Nanobody substitutions against a Streptomyces WXG100 protein

The target is a WXG100 family type VII secretion target from Streptomyces.

Target sequence: MNGQKSSVASTRSGIAALEQAFSGIMRIRNDVNSTQHTLGSGYQGSDGGGFQKLLTAWDEQVDVILRNLDSMVDTLNQTMAKHNEQQGSTNQDIDSAFSRSEAAFKAITG

Starting nanobody, numbered sequentially along the chain: DVQLQASGGGSVQAGGSLRLSCVASQNIFSIVALGWYRQVPGSQRERVALITNRGIDYAGSVEGRFTISRDNAKNSIYLQMNNLKPEDSAVYYCRARNDDTYWGQGTQVTVSS

Computed backbone of the complex, before any changes:
């Protein structure tokens, strides 16, 4: 709190950044899923559908990231709305969602 | 864009049951998160139940009494509310997260002693 920005301003900036991340990842997900649909209708490779399985696994991990980003935004919005009524800690929820997203991101990149 | 219409609210006596419905204008299978929230006047909207592709989560105050479900063929989610208590009185909203966050209009639930 005794920093360079108020708690409300920092929370609002964090929400904006998370929403940008969500939108960007959704765009990529939609592009990949559209490509997967095109390949699935015409692709008959000798890999026994391995690429399709990889893309499906990727999509499942992307879903985890999106779900966690949504949870973080939802929690932060509720915290901002309660600012006038009571103080509450959201660190546990945010840390948990961040940890789950990081694990999913590593699975995609690892 | 997702349009959401909530219905099924009403007045019941304590111990009674209600079933809320929320119909989406688009396919709900691919939506990131769906849920029910409630708000008492003068208070903040609180999450009651959440359903995702990975599972269901309930607020502690309603666990065991409320059940969220979905019907992908009807593009609908439901909230079965059993053993209702006066503190469950609120306006109930359905929420969908896709590219953005979308809210239904709300449906009033009133539980009398």
């Amino acid at each position: 709190m005794n920093g360079q920005k108020s708690s409300v301003a920092s929370t609002r900036s964090g929400i904006a950044a998370l929403e940008q991340a969500f939108s960007g990842i959704m765009r990529i997900r939609n592009d990949v899923n559209s490509t997967q649909h095109t390949l699935g209708s015409g692709y008959q490779g000798s890999d026994g559908g391995g690429f399709q399985k990889l893309l499906t696994a990727w999509d499942e991990q992307v879903d985890v990231i999106l779900r966690n980003l949504d949870s973080m935004v939802d929690t932060l919005n509720q915290t901002m709305a309660k600012h006038n009524e009571q103080q509450g800690s959201t660190n546990q929820d945010i840390d948990s969602a961040f940890s789950r997203s990081e694990a999913a991101f590593k699975a995609i990149t690892g | 864009d997702v349009q959401l219409q909530a219905s099924g609210g009403g007045s019941v006596q304590a111990g009674g049951s209600l079933r809320l419905s929320c119909v989406a204008s688009q396919n709900i299978f691919s939506i990131v998160a769906l849920g029910w929230y409630r708000q008492v006047p003068g208070s903040q909207r609180e999450r009651v139940a959440l359903i995702t592709n990975r599972g269901i989560d309930y607020a502690g105050s309603v666990e065991g009494r409320f059940t969220i479900s979905r019907d992908n063929a009807k593009n609908s989610i439901y909230l079965q509310m059993n053993n209702l208590k006066p503190e469950d009185s609120a306006v109930y909203y359905c929420r969908a997260r896709n590219d953005d966050t979308y809210w239904g209009q709300g449906t009033q639930v009133t539980v009398s002693s």

All structures and binding changes here are computed predictions, not measurements.

Step 1. The starting design, our first incumbent, receives I31N, N53K and D99Q. I31 in CDR1 has no lasting contact, N53 in CDR2 grazes target D63, and D99 in CDR3 grazes target F22, S23 and M26. The variant is predicted to perform on par with the incumbent and is not kept. N31 finds no partner, Q99 hydrogen-bonds to the target S23 backbone, and K53 forms a salt bridge with target D59. Repulsion from nearby target R29 may offset that gain.

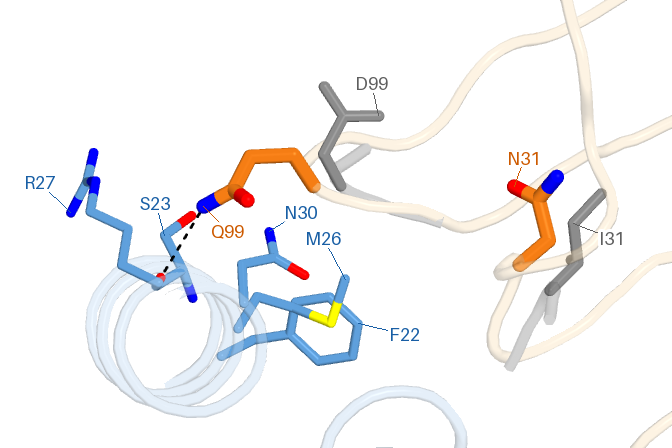
D99Q and I31N near target S23, M26 and N30, with old side chains gray, new ones orange and target residues blue. Throughout, dashed lines are the polar contacts of just the one model drawn; the discussion ignores those that don't recur across predictions.

Step 2. I31N and N53K now come with R54T, which replaces a CDR2 arginine lying against target R67. Together they shift predicted binding favorably, and the variant becomes the incumbent. In an altered pose, T54 packs against target E60 and D63 and hydrogen-bonds to D63 and R67. N31 hydrogen-bonds to target R29, N30 and N33, while K53 pairs with target D59. Relieving the repulsion between two arginines may let both loops settle.

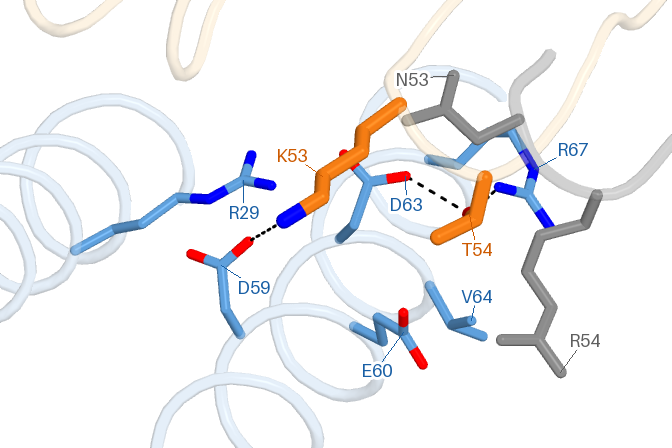
R54T and N53K near target D59, E60, D63 and R67.

Step 3. G55N replaces a CDR2 glycine that skims target D63 and R67, and R97W a CDR3 arginine resting on target F22. Incorporating both is expected to reduce affinity sharply. No reliable pose emerges, so contacts cannot explain the loss.

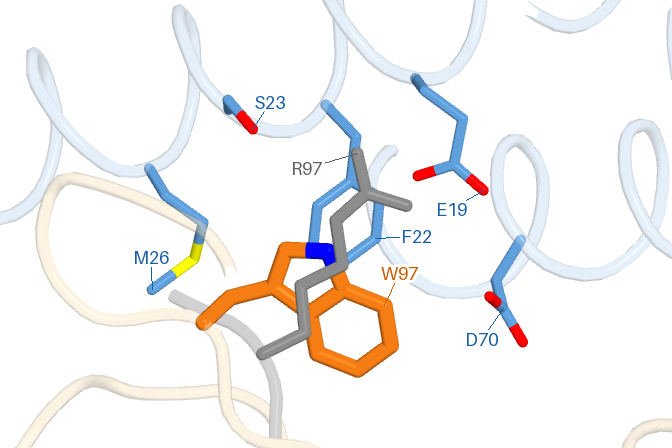
R97W near target E19, F22 and D70.

Step 4. A33F enlarges a CDR1 residue that only just reaches target F22, and R97K changes the arginine resting on that same ring. The prediction classes this mutant as affinity-enhancing, and it becomes the incumbent. F33 lies against target F22, M26, D63, L66, R67 and D70, spanning two helices. K97 retains target F22 and forms salt bridges with E19 and D70. The new ring probably fills space that alanine leaves empty, though either substitution could be contributing.

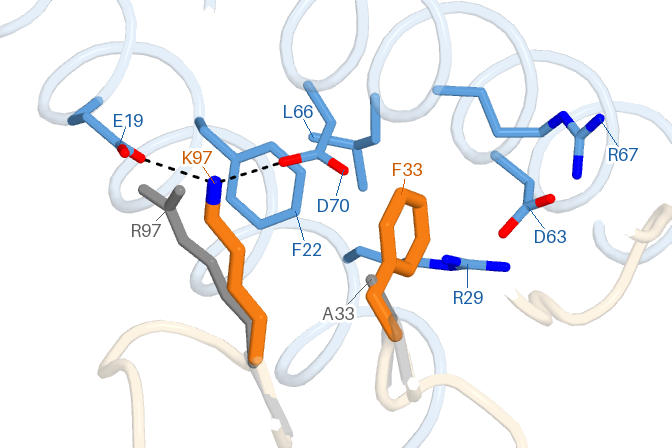
R97K and A33F near target E19, F22, L66 and D70.

Step 5. Next come N31V, T52A and D99N. N31 leans on target R29, T52 in CDR2 hydrogen-bonds to target D63 and touches R67, and D99 meets target S23 and R27. The variant likely ranks below the incumbent as a binder. V31 loses contact, A52 keeps only target R67, and N99 moves to target M26. The lost hydrogen bonds are a plausible cost.

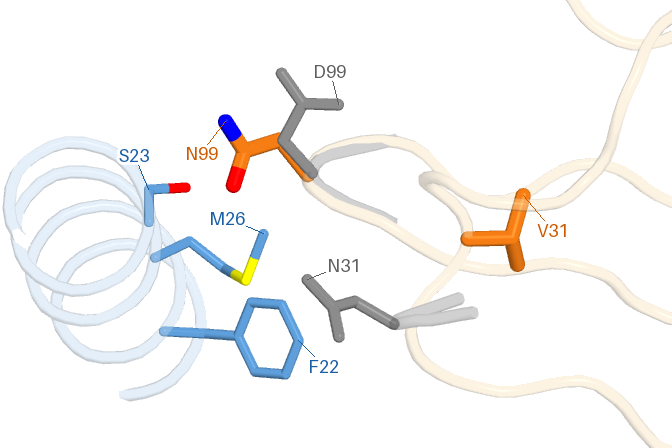
D99N and N31V near target F22, S23 and M26, with the old binder laid onto the new pose.

Step 6. F33L, K53F and K97R replace the broadly packed ring and the two lysines, one paired with target D59 and the other with target E19 and D70. This variant is modelled to bind more loosely. L33 reaches only target F22 and D70, F53 gives up its salt bridge, and R97 keeps both of its own. Thinner packing and one less charge pair may explain the decline.

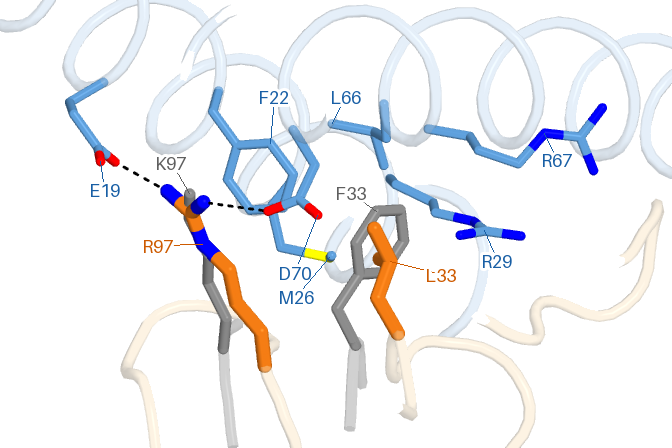
F33L and K97R near target E19, F22, M26 and D70.

Step 7. N31I, T54A and K97R alter, respectively, the contact with target R29, the hydrogen bonds to D63 and the bridges to E19 and D70. The variant is predicted to perform far worse than the incumbent. I31 disengages, A54 merely rests on target D63, and the pose moves, taking F33 off target M26 and D63. This suggests that the threonine hydroxyl helps position the binder.

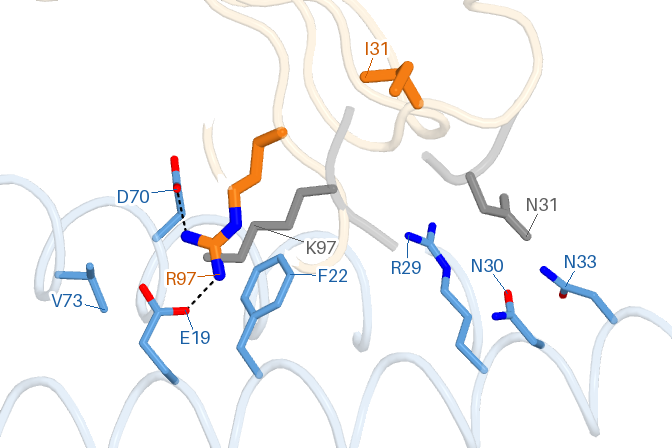
K97R and N31I near target E19, R29, N30 and D70.

Step 8. F33L, T52V and N98Q change the ring spanning the helices, a threonine bonded to target D63, and a CDR3 asparagine that touches target M26 and bonds to N30. Placed in the incumbent, they shift predicted binding very unfavorably. The pose is too uncertain to interpret, though disturbing all three loops may remove too much support.

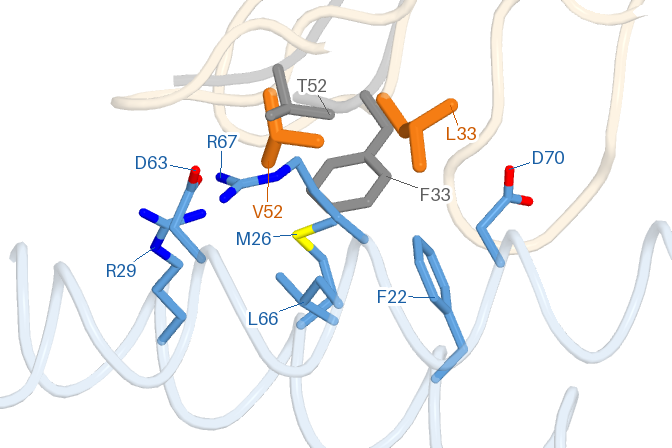
F33L and T52V near target F22, D63, L66 and R67.

Step 9. N31I, K53F and K97R replace the residue on target R29 and the lysines bridging to target D59, E19 and D70. Incorporating them is expected to reduce affinity greatly. R97 holds its bridges, but I31 is unengaged, F53 only brushes the target, and the pose moves. The lost pairing with target D59 may be an anchor for CDR2.

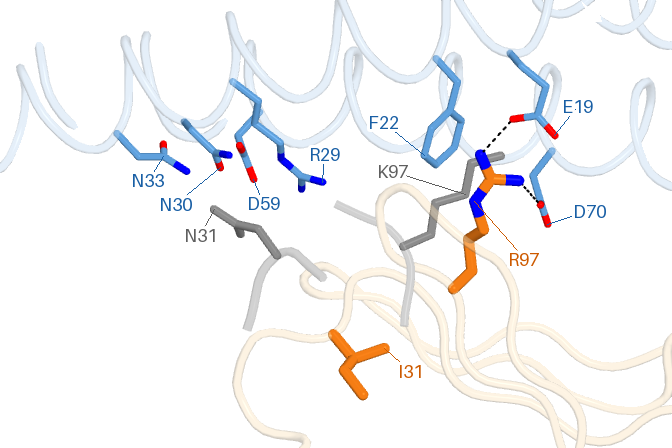
K97R and N31I near target E19, R29, D59 and D70.

Step 10. N31I and K97R are tried by themselves, at the positions facing target R29 and target E19, F22 and D70. The computed classification is affinity-reducing. I31 again lacks a partner, and R97 keeps target E19 and F22 but trades D70 for S23. The loss is milder than in steps 7 and 9, implying that T54A and K53F each add harm on this background.

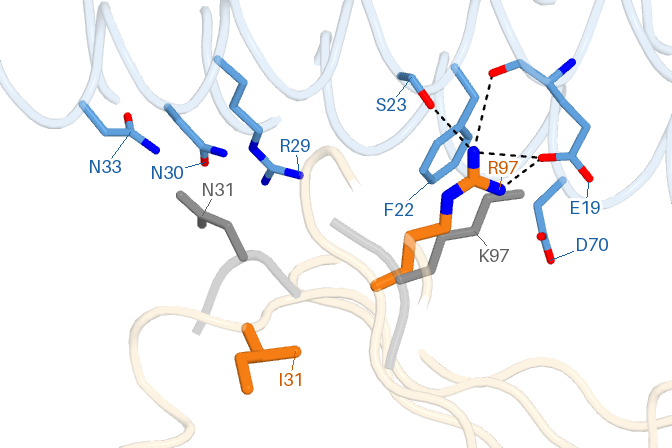
K97R and N31I near target E19, F22, S23 and R29.

Step 11. N31L is combined with I56V and D57G in CDR2. N31 lies on target R29, while I56 skims target R67 and D57 forms a salt bridge with it. The result likely ranks below the incumbent in modelled binding. L31 touches target N33, V56 changes little, and G57 makes no contact. Removing the charged partner of target R67 is one plausible cause.

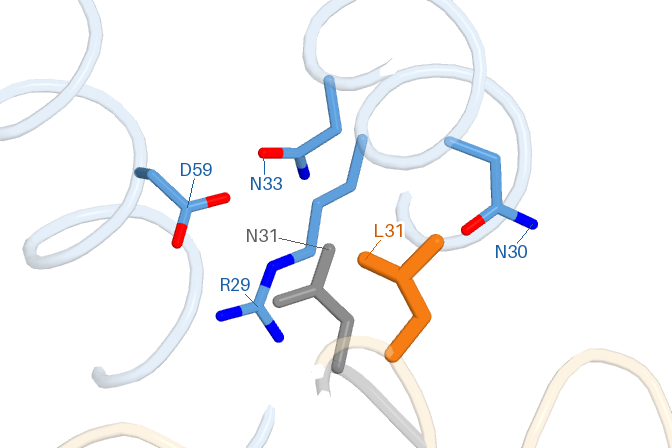
N31L near target R29, N30 and N33.

Step 12. T52Q and D99G replace the threonine bonded to target D63 and the aspartate contacting target S23 and R27. Predicted binding is looser. Q52 packs against target D63 and R67 without that hydrogen bond, and G99 keeps its backbone bond to target S23 but loses R27. F33 also leaves target D70, so several small losses may add up.

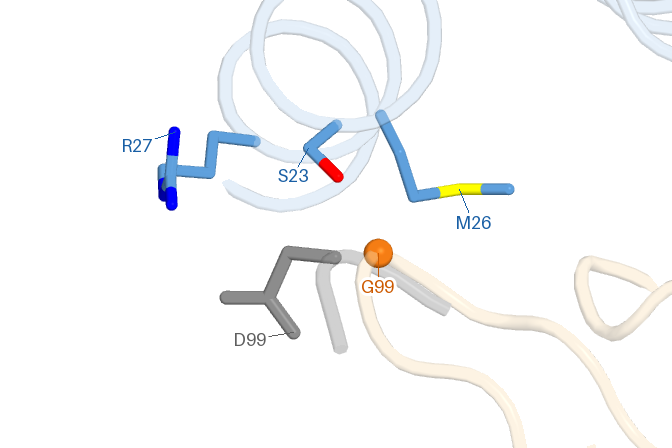
D99G near target S23, M26 and R27.

Step 13. F33Y adds a hydroxyl to the ring lying across both target helices, and D99G again removes the side chain on target R27. In the prediction, the variant performs worse than the incumbent. Y33 preserves the packing and adds hydrogen bonds to target D63 and R67, whereas G99 scarcely reaches target S23. A floppier CDR3 or the cost of burying a hydroxyl could be responsible.

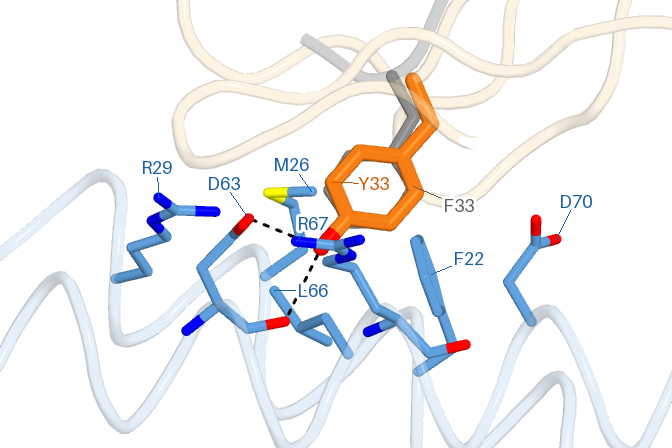
F33Y near target F22, D63, L66 and R67.

Step 14. F33R, L50F and N98H change the same ring, a CDR2 leucine grazing target D70, and the asparagine on target M26 and N30. They bring a large unfavorable shift in computed binding. R33 pairs with target D70 but abandons F22, M26 and L66, while binder R47 and K97 lose their bridges to that aspartate. F50 finds no partner, and H98 lacks the bond to target N30. A charge seems a poor exchange for hydrophobic packing here.

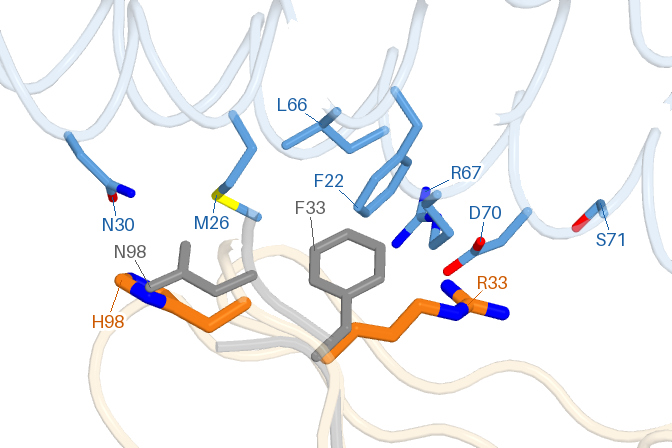
F33R and N98H near target F22, M26, N30 and D70.

Step 15. T52Y, I56L and R95Y replace the threonine bonded to target D63, the isoleucine beside target R67, and a CDR3 arginine paired with target D70. Incorporating them is predicted to reduce affinity steeply. Without a trustworthy pose, crowding by the tyrosines and loss of the charge remain guesses.

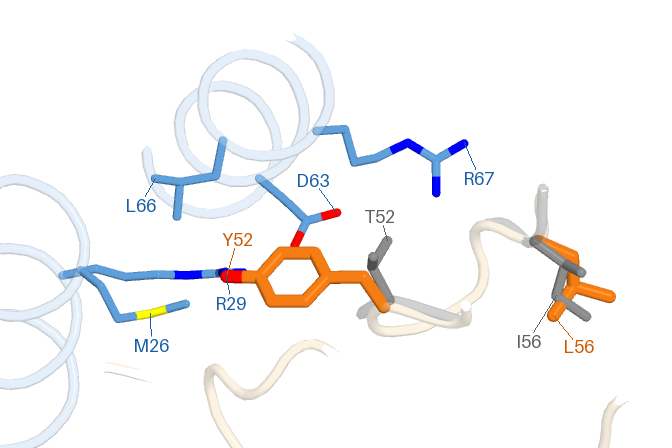
T52Y and I56L near target D63, L66 and R67, with the variant laid onto the earlier design's pose.

Step 16. The substitutions are I28L in CDR1, and D99Q and D100S in CDR3. Only D99 steadily contacts the target, at S23 and R27. The prediction classes the mutant as affinity-enhancing, and it becomes the incumbent. Q99 keeps those contacts and adds target M26, while L28 and S100 stay unengaged. Glutamine's reach may help, as may shedding two negative charges, but no substitution is isolated, and D99Q also features in the neutral step 1.

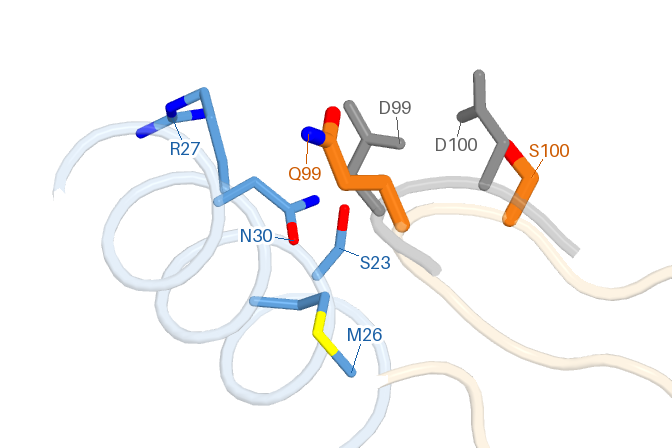
D99Q and D100S near target S23, M26 and R27.

Step 17. T54I, G55P and R95Q alter the threonine bonded to target D63, the glycine near target R67 and the arginine bridging to target D70. The variant likely ranks far below the incumbent in modelled binding. I54 touches only target E60, P55 rests on target R67, and Q95 disengages. The added packing apparently cannot replace the polar bonds to two aspartates.

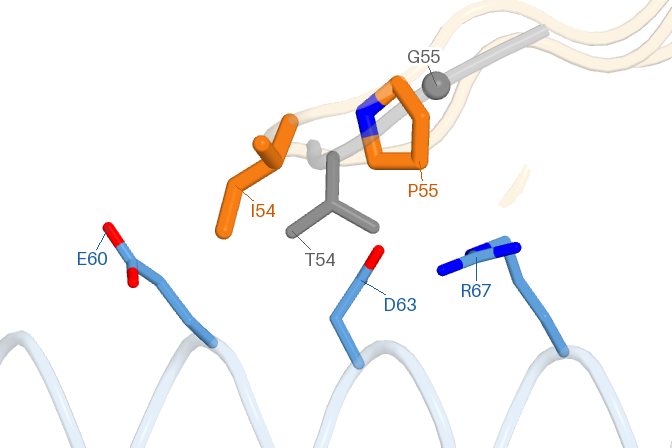
T54I and G55P near target E60, D63 and R67.

Step 18. T52Y and R95N replace the threonine on target D63 and R67 and the arginine paired with target D70. This variant is expected to bind much more loosely. Y52 hydrogen-bonds to target R29 and D63, but N95 touches nothing and N31 loses its bond to target N30. Every variant lacking R95 fares badly, which points to its salt bridge, although each also changes CDR2.

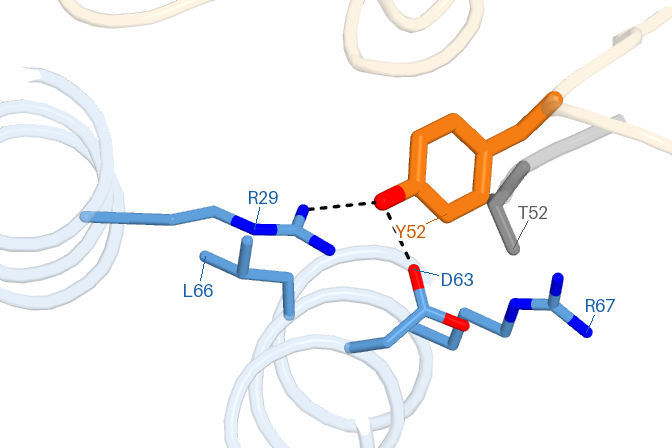
T52Y near target R29, D63 and R67.

Step 19. T52Q, I56F and Q99V change the threonine bonded to target D63, the isoleucine skimming target R67, and the glutamine on target S23, M26 and R27. The variant is predicted to perform worse than the incumbent. All three new residues keep the old contacts. F33 slips off target D70, but otherwise the contacts offer little explanation.

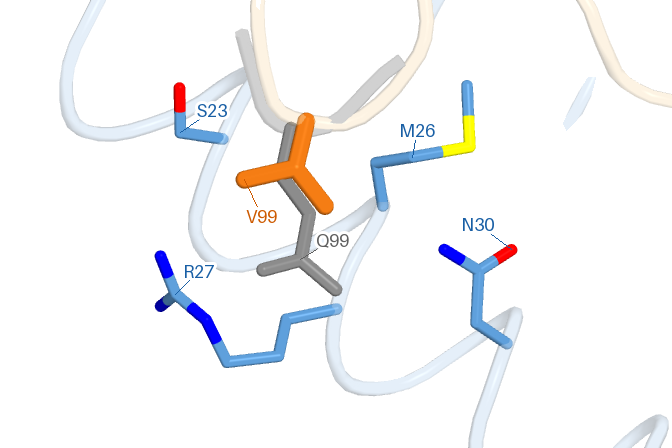
Q99V near target S23, M26 and R27.

The best design is the step 16 variant, predicted to bind far better than the start. It carries I28L, I31N, A33F, N53K, R54T, R97K, D99Q and D100S.

Final sequence: DVQLQASGGGSVQAGGSLRLSCVASQNLFSNVFLGWYRQVPGSQRERVALITKTGIDYAGSVEGRFTISRDNAKNSIYLQMNNLKPEDSAVYYCRAKNQSTYWGQGTQVTVSS

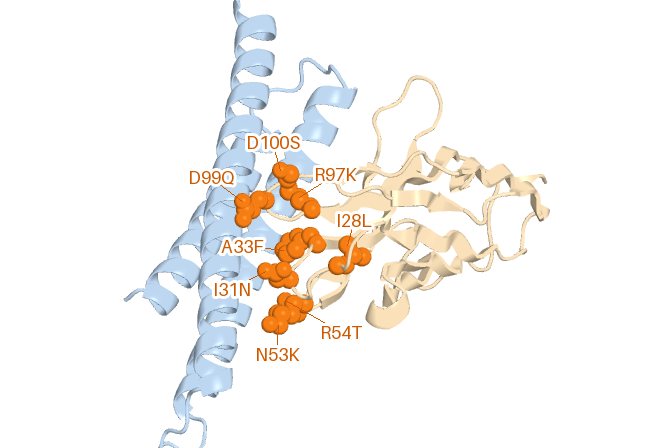
The final complex, with the target pale blue, the binder pale orange and side chains that differ from the start as orange spheres.

The predictions favor a hydrophobic center surrounded by matched charges. Phenylalanine at binder position 33 covers target F22, M26 and L66. Around it, binder R47, R95 and K97 pair with target D70, K97 also with target E19, K53 with target D59, and D57 with target R67.

They also favor neutral polar side chains nearby: threonines at 52 and 54 for target D63, asparagines at 31 and 98 for target N30, and glutamine at 99 against target M26 and R27. They disfavor variants with leucine or arginine at 33, aliphatic residues at 31, larger residues at 52, glycine at 99, or no charge at 53, 57, 95 or 97. Because substitutions come in groups, these preferences for single positions remain inferences.